# Substitutions in a minibinder against a Sphingomonas methyltransferase

This site on methylated-DNA--[protein]-cysteine S-methyltransferase from Sphingomonas mixes nonpolar side chains with charged groups and exposed loop backbone. A binder has to cover the nonpolar surface without stranding the polar groups beside it. All structures and binding changes here are computed predictions, not measurements.

Target sequence: MYALDHASIATPIGTVQVAALGDAIASITIETGQPVSRGTSDAVRRAAIQIEQWFVGERDEFDLPLVPLDSDRGTALRHGIMMIGYGDIMSYGALAQKIGSGPRAVGQACARNPLPIIVPCHRVVNASGALGAYSGGGGSVTKQWLLAHEQRHRSQPSDRLL

Starting binder, 91 residues: MTPEELEKRGLEVFSEMANFAWAVAYAFLDQFPSKKGKRASLAVLLKFLDEGNEKVAELKSDEELEAYKKEYKAAIEEAFKELAEEFKREQ

Co-folded model of the target and the binder:
Amino acid sequence: MYALDHASIATPIGTVQVAALGDAIASITIETGQPVSRGTSDAVRRAAIQIEQWFVGERDEFDLPLVPLDSDRGTALRHGIMMIGYGDIMSYGALAQKIGSGPRAVGQACARNPLPIIVPCHRVVNASGALGAYSGGGGSVTKQWLLAHEQRHRSQPSDRLL
Amino acid sequence: MTPEELEKRGLEVFSEMANFAWAVAYAFLDQFPSKKGKRASLAVLLKFLDEGNEKVAELKSDEELEAYKKEYKAAIEEAFKELAEEFKREQ
């Protein structure tokens, strides 16, 4: 059996390692060339199934408890990022304005995000439409893949014309 | 081979099997990207990932692991080929 509190999932962008603390998800990392395993705890197995569902395009939202952040500001930034819908994007400035913060604070929340994919910082882009940086996996290449994946698999493109 | 070496080897073999399974599933999804195609591919993929993980934990030698890997790859290719033929007949 593999190490408790971890699962490592094969995906098209590399190995996604998910770690749990008790029943809550604590971290996600994206690396290539790492061993995979299904894990043993209910928390990591549930996360693995939802991540696999996400990668085949069958799931667009996660239903997983997350380890809370230490500060009210960090929590508000995470919540703001999580409100950006599947297949949607928002600029750093627009998100900052919506949650009463600044674009640099949004950028730092994205750079320090311990839970990429689940907390969808890949959906935060520059106002010009340029992707900006991404701290997970292969950087901006991974961000581009995640965004293209969501465009391919979103189910009702006509809703976006409203 | 030590028990630790065998376990490490099993993880490596399963990783190769899982990467192959995803490649086959994505080739199917390129052809059948509908909601029904997504659900069907997920069902086959999860079955193979779970079975492969359990089986490699039981095997006792590198020879057994390599033989199983070959069978596994052939089996998942056949499963997705059959699924694709079913989708062509129905749609």

The binder meets the site with two helices. Each trial alters the reference, the best binder design up to that point.

## Trial 1: Asn53 to Gly

The Asn53 to Gly variant is predicted to bind less well, and no reliable pose emerges. Asn53, in helix 2, has no steady target contact in the reference, so contacts do not explain the loss. Glycine's flexibility may destabilize the helix.

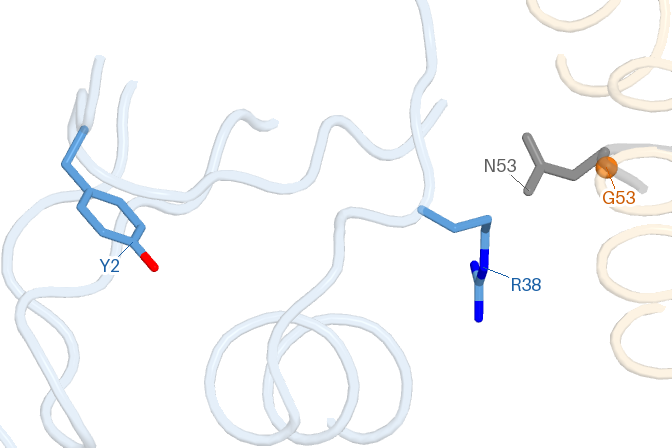
Asn53 to Gly near target Tyr2 and Arg38, with the old side chain gray, the new one orange and target residues blue. These views use one predicted model apiece and draw its polar contacts as dashes; a bond that most other predictions lack is treated as absent in the text.

## Trial 2: Trp22 to Ile

In the computational screen, Trp22 to Ile is predicted to weaken binding. In helix 1, Trp22 lies against target Ala10, Thr11, Pro12, Phe55 and Val56 and hydrogen bonds to the Ala10 backbone. Isoleucine offers neither a broad ring nor a side-chain donor, and the variant's placement is uncertain.

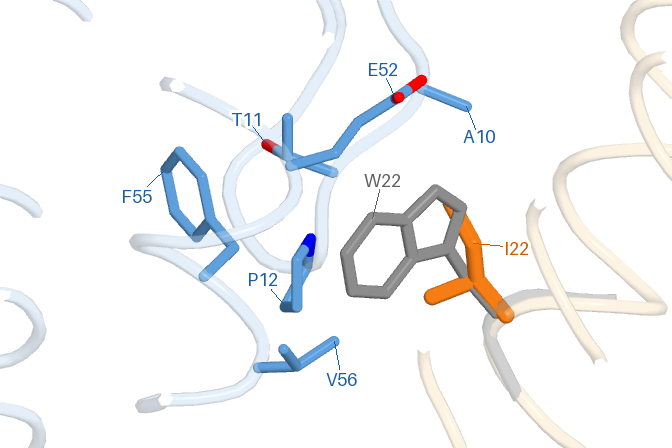
Trp22 to Ile, laid onto the earlier pose, with target Ala10, Pro12, Phe55 and Val56.

## Trial 3: Trp22 to Phe

If Trp22 becomes Phe, predicted binding goes down, again without a dependable pose. An aromatic ring alone appears insufficient. Both replacements suggest that this patch needs the indole's size, its hydrogen bond or both, so Trp22 stays.

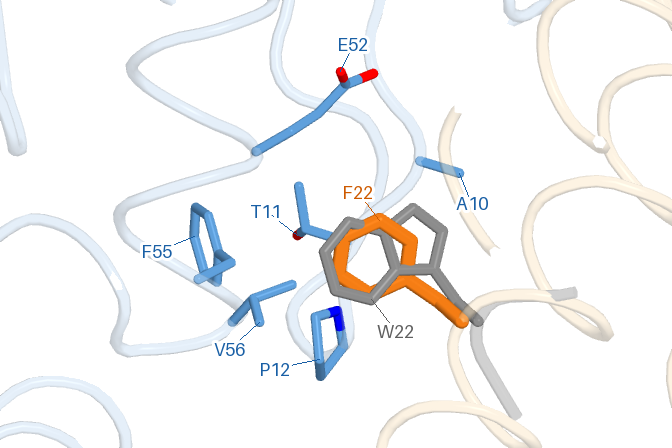
Trp22 to Phe with target Ala10, Pro12, Phe55 and Val56.

## Trial 4: Leu11 to Ala

Against the target, the Leu11 to Ala variant is predicted to perform far better than the reference. Leu11, in helix 1, rests on target Pro35, whereas alanine only grazes the Gly33 to Pro35 loop. Binder Tyr26 gains contact with target His149, while Trp22 loses its packing on target Ala10. Leucine may be too long to let the helix settle against this loop. Ala11 is carried forward.

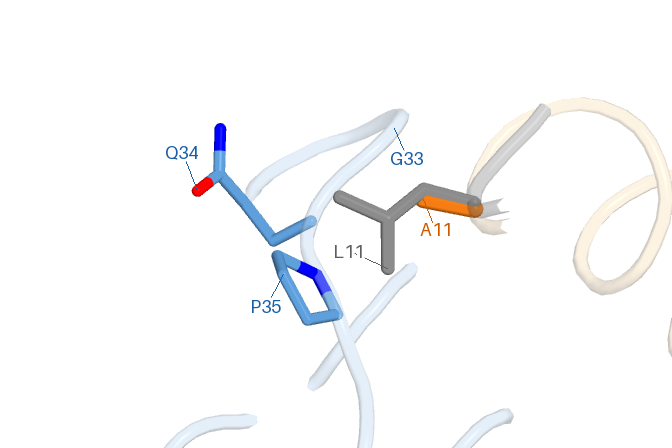
Leu11 to Ala beside target Gly33, Gln34 and Pro35, with the old binder laid onto the new pose.

## Trial 5: Ser34 to Thr and Leu46 to Gln

For Ser34 to Thr with Leu46 to Gln, the prediction is better binding. Binder loop position 34 makes no steady target contact with either residue. In helix 2, Gln46 hydrogen bonds to target Glu52, where leucine only packed. An amide plausibly suits a carboxylate better, but neither substitution is tested alone. Both enter the reference.

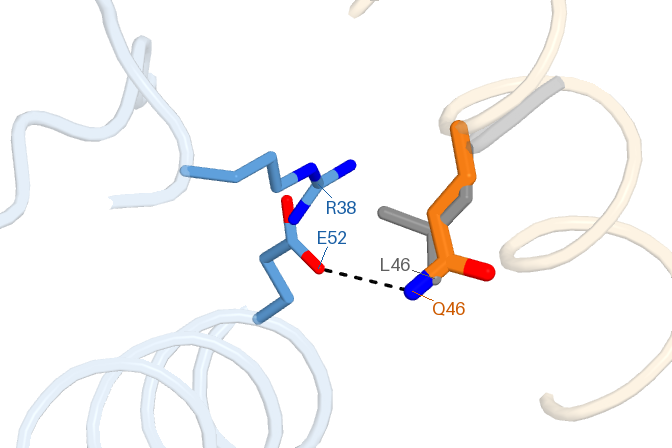
Leu46 to Gln with target Arg38 and Glu52.

## Trial 6: Arg39 to Tyr and Gln46 to Asn

Judged against the reference, the variant with Arg39 to Tyr and Gln46 to Asn has a looser predicted hold. In helix 2, Tyr39 still lies against target Glu58 but cannot form arginine's salt bridge. Asn46 hydrogen bonds to target Arg38 as well as Glu52, and binder Ala11 and Lys35 gain contacts. The lost charge pair may outweigh these additions, though the two substitutions cannot be separated.

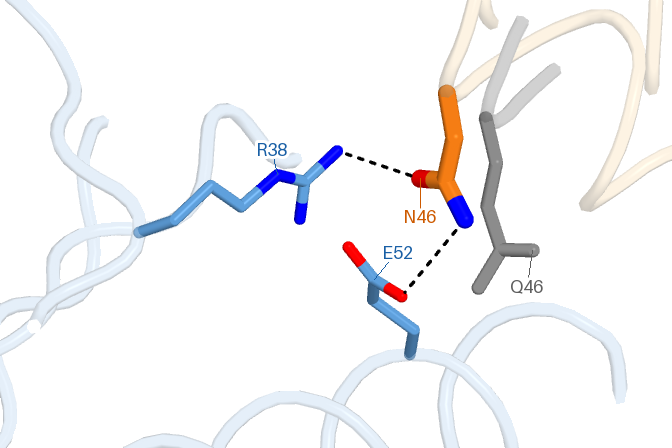
Gln46 to Asn with target Arg38 and Glu52.

## Trial 7: Lys38 to Phe

Modelling rates Lys38 to Phe as strongly detrimental and finds no reliable pose. Binder Lys38, in helix 2, lies along target Gly57 and Glu58 and hydrogen bonds to the Gly57 backbone. Phenylalanine has no donor or positive charge, which probably makes it a poor partner for this acidic loop.

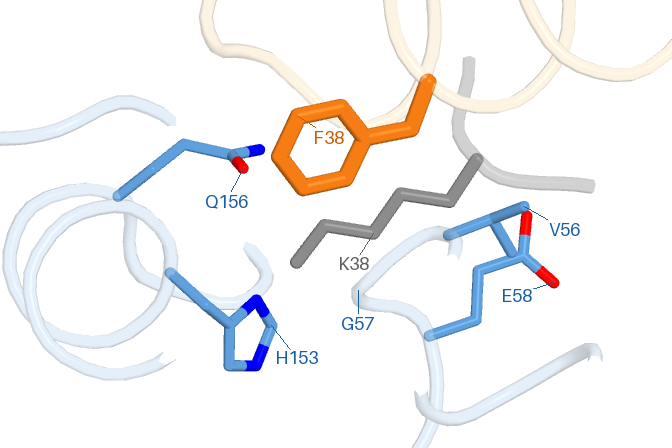
Lys38 to Phe with target Val56, Gly57 and Glu58.

## Trial 8: Pro33 to Glu

The screen predicts that Pro33 to Glu greatly weakens binding. This binder loop proline only brushes target Ser158, and glutamate makes no steady contact. So small a contact change does not explain the result. Proline may instead fix the shape of the loop between the helices.

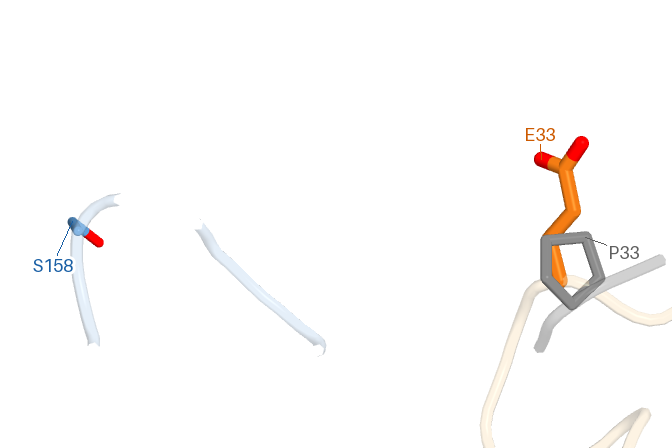
Pro33 to Glu near target Ser158.

## Trial 9: Leu29 to Pro and Leu49 to Phe

With Leu29 changed to Pro and Leu49 to Phe, expected binding falls sharply. In helix 1, position 29 gives up packing on target Val56 and just reaches target Arg152. In helix 2, position 49 trades a faint contact with target Ala10 for faint ones with Arg38 and Glu52. Binder Asn53 also loses the hydrogen bond and packing it has with target Val36 in the current reference. Proline could distort helix 1, but either substitution may contribute.

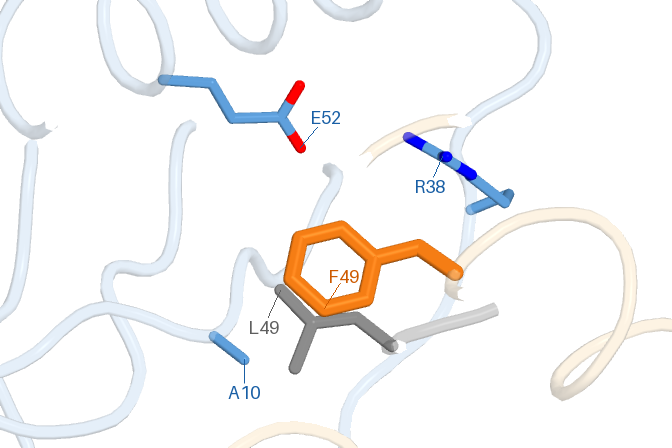
Leu49 to Phe with target Ala10, Arg38 and Glu52.

## Trial 10: Phe14 to Met

The Phe14 to Met variant is predicted to perform far worse than the reference. The phenyl ring in helix 1 sits against target Val36, which methionine hardly reaches. A flexible nonpolar chain apparently cannot replace the ring's broad, rigid face.

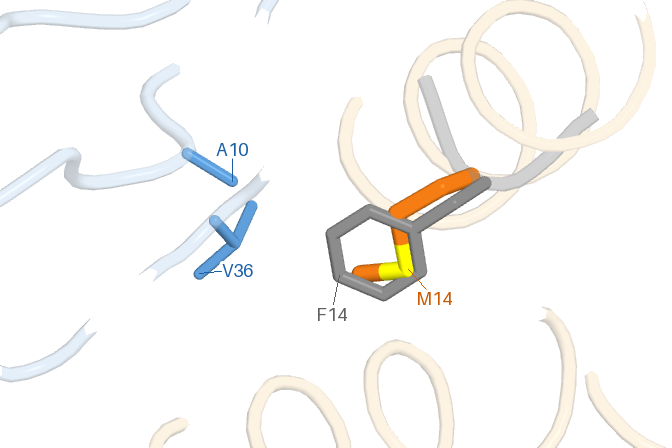
Phe14 to Met with target Ala10 and Val36.

## Trial 11: Tyr26 to Asn and Arg39 to Gln

The forecast for Tyr26 to Asn with Arg39 to Gln is much worse binding. Tyr26, in helix 1, contacts target Pro12, Trp145 and His149 and hydrogen bonds to the Phe55 backbone. The short asparagine loses all of this and only skims target Arg152. Gln39 keeps packing on target Glu58 but exchanges the salt bridge for a hydrogen bond. Both losses could matter.

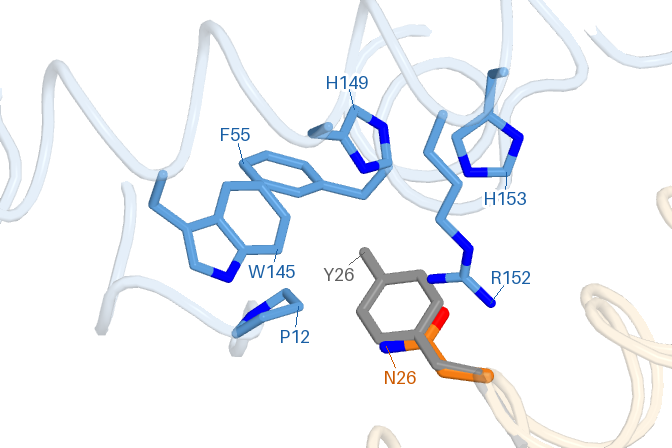
Tyr26 to Asn with target Pro12, Phe55, Trp145, His149 and Arg152.

## Trial 12: Gly10 to Lys and Ser15 to His

Relative to the reference, Gly10 to Lys with Ser15 to His gives a firmer predicted hold. Neither original helix 1 residue contacts the target steadily, nor does Lys10. His15 reaches target Gly33 and Gln34 and hydrogen bonds to target Thr15 and the Gln34 backbone. Its polar ring may suit this exposed edge, while replacing glycine may steady the helix. The pair shares the credit and is carried forward.

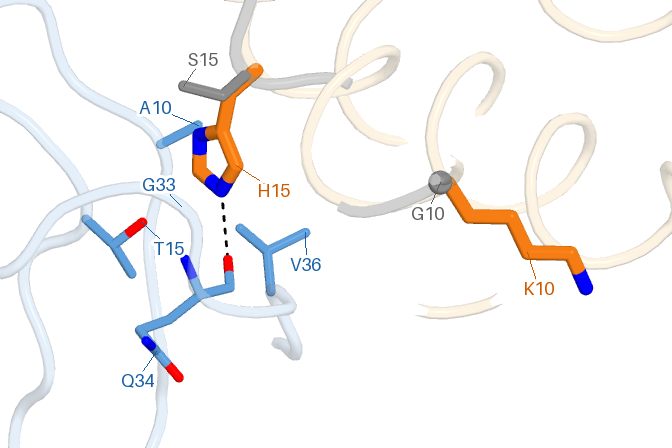
Ser15 to His and Gly10 to Lys with target Thr15, Gly33 and Gln34.

## Trial 13: Asp30 to Lys and Leu42 to Lys

Asp30 to Lys with Leu42 to Lys is computed to be highly detrimental, leaving the pose uncertain. Asp30, in helix 1, lightly touches target Arg152, which could repel a lysine. Leu42, in helix 2, fits against target Glu52, Gln53 and Val56, where lysine might bury a charge. Either could account for the loss.

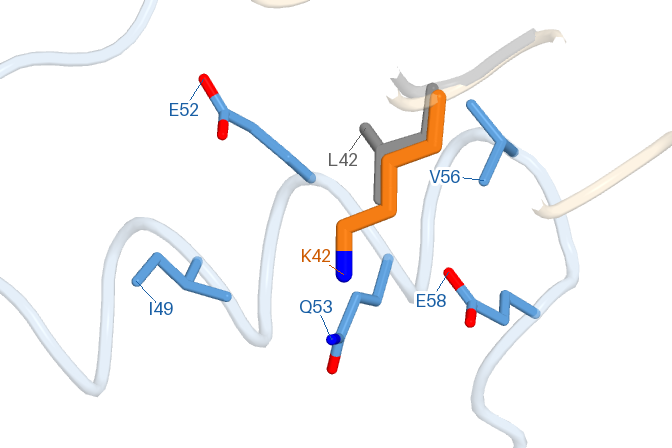
Leu42 to Lys, laid onto the earlier pose, with target Glu52, Gln53 and Val56.

## Trial 14: Leu42 to Phe

In the screen, Leu42 to Phe is predicted to weaken binding greatly. The ring keeps leucine's three partners and adds target Ile49, but binder His15 loses its packing on target Gln34. The extra bulk may shift the binder, suggesting that fit matters more here than added nonpolar contact.

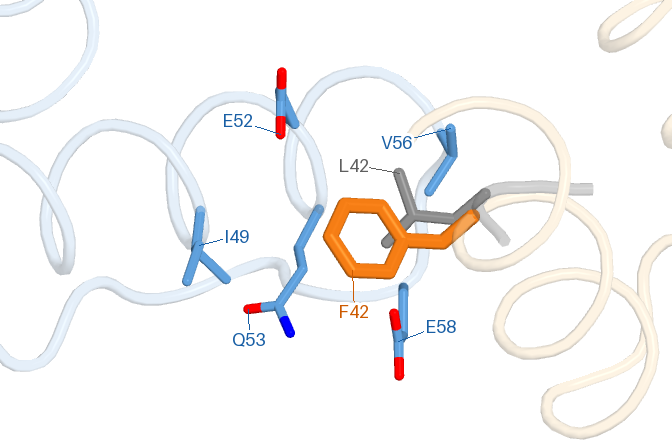
Leu42 to Phe with target Ile49, Glu52, Gln53 and Val56.

## Trial 15: Ala11 to Val

If Ala11 becomes Val, predicted binding goes up. Alanine now only grazes target Gly33, whereas valine sits against Gly33, Gln34 and Pro35. Binder His15 gives up its hydrogen bond to target Thr15 and its packing on Gln34. Valine seems to fill the space that alanine leaves without leucine's excess length, and it joins the reference.

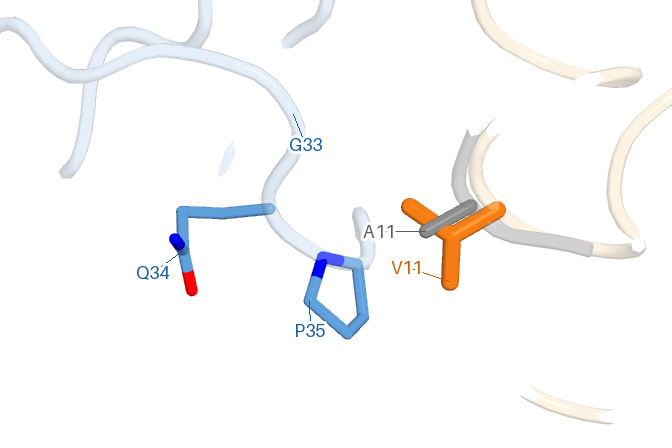
Ala11 to Val with target Gly33, Gln34 and Pro35.

## Trial 16: Ser41 to Met

The Ser41 to Met variant is expected to perform worse than the reference. In helix 2, methionine packs against target Val56, which serine only brushes. However, binder Leu29 loses its own Val56 contact, Val11 leaves target Gln34, and Lys38 loses its hydrogen bond to target Gly57. Although binder Tyr26 gains a hydrogen bond to target His149, the larger residue appears to crowd its neighbors.

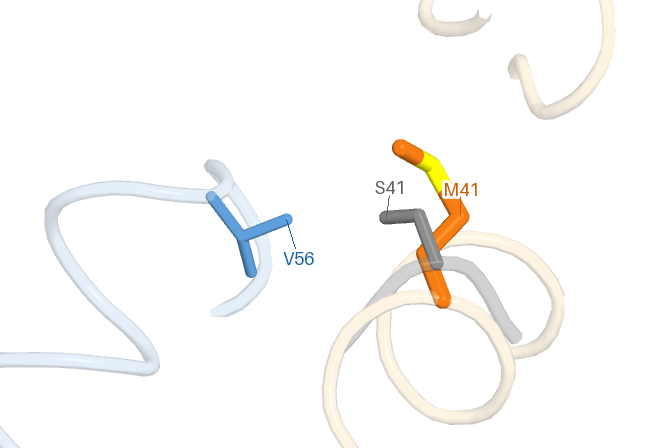
Ser41 to Met with target Val56.

## Trial 17: Ser41 to Phe

For Ser41 to Phe, the predicted result is much worse binding. The ring finds no steady target contact. Binder Tyr26 and Lys35 gain hydrogen bonds, but the Lys38 bond to target Gly57 disappears again. Both replacements suggest that position 41 has little spare room.

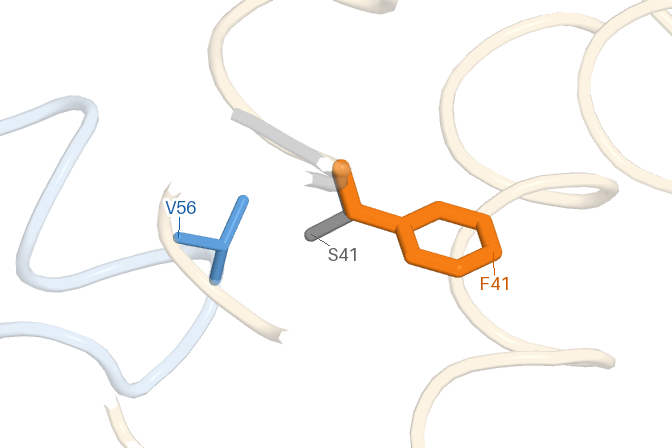
Ser41 to Phe near target Val56.

## Trial 18: Leu29 to Asp

Judged against the reference, the Leu29 to Asp variant's modelled hold is looser. Aspartate leaves target Val56 for a salt bridge with Arg152 and a hydrogen bond with His153. Binder Lys35 also gains contacts, but Tyr26 loses target His149 and Lys38 loses its bond to target Gly57. The new polar pairs, probably exposed to water, seem not to repay these losses.

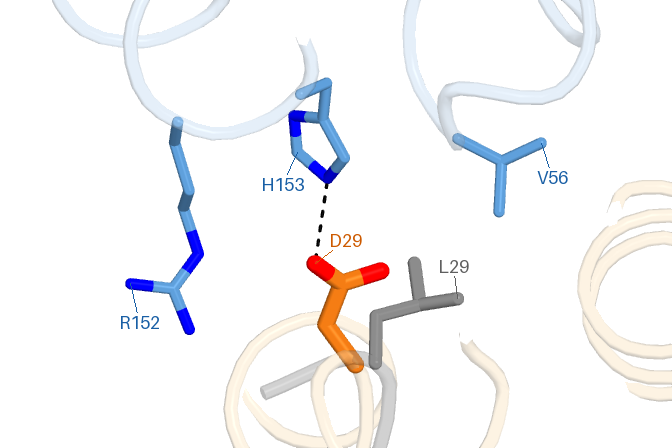
Leu29 to Asp with target Val56, Arg152 and His153.

## The final design

The best design comes from trial 15 and carries Gly10 to Lys, Leu11 to Val, Ser15 to His, Ser34 to Thr and Leu46 to Gln. It is predicted to bind far better than the starting binder, with a confidently modelled interface.

Final sequence: MTPEELEKRKVEVFHEMANFAWAVAYAFLDQFPTKKGKRASLAVLQKFLDEGNEKVAELKSDEELEAYKKEYKAAIEEAFKELAEEFKREQ

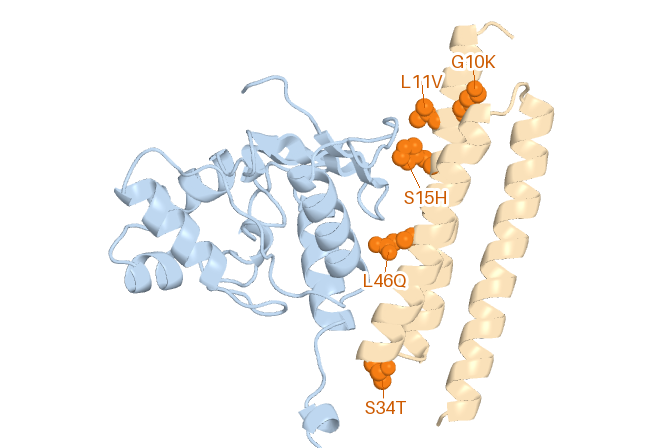
The final complex, with the target pale blue, the binder pale orange and side chains that differ from the start as orange spheres.

## What this target wants from a binder

The predictions favor an aromatic core on binder helix 1: Phe14 on target Val36, Trp22 on target Pro12, Phe55 and Val56, and Tyr26 on target Pro12, Trp145 and His149. The latter two also hydrogen bond to target backbone. Around them, nonpolar size matters, with leucines at 29 and 42 on target Val56 and a compact valine at 11 against the target's Gly33 to Pro35 loop.

At the rim, the favored design has polar partners. Binder Lys38, Asn53 and His15 bond to the backbone of target Gly57, Val36 and Gln34, respectively, and binder Gln46 bonds to target Glu52. Binder Asp30 and Asp50 pair with target Arg152 and Arg38. Support for His15, Gln46, Tyr26 and Asp30 comes from paired substitutions, and Asp50 is untested.

The predictions disfavor replacing the core aromatics, adding bulk at binder positions 41 or 42, putting an acid at 29, and replacing Lys38, Pro33 or Asn53 with the residues tried. Extra contacts often accompany weaker predicted binding when established ones are lost.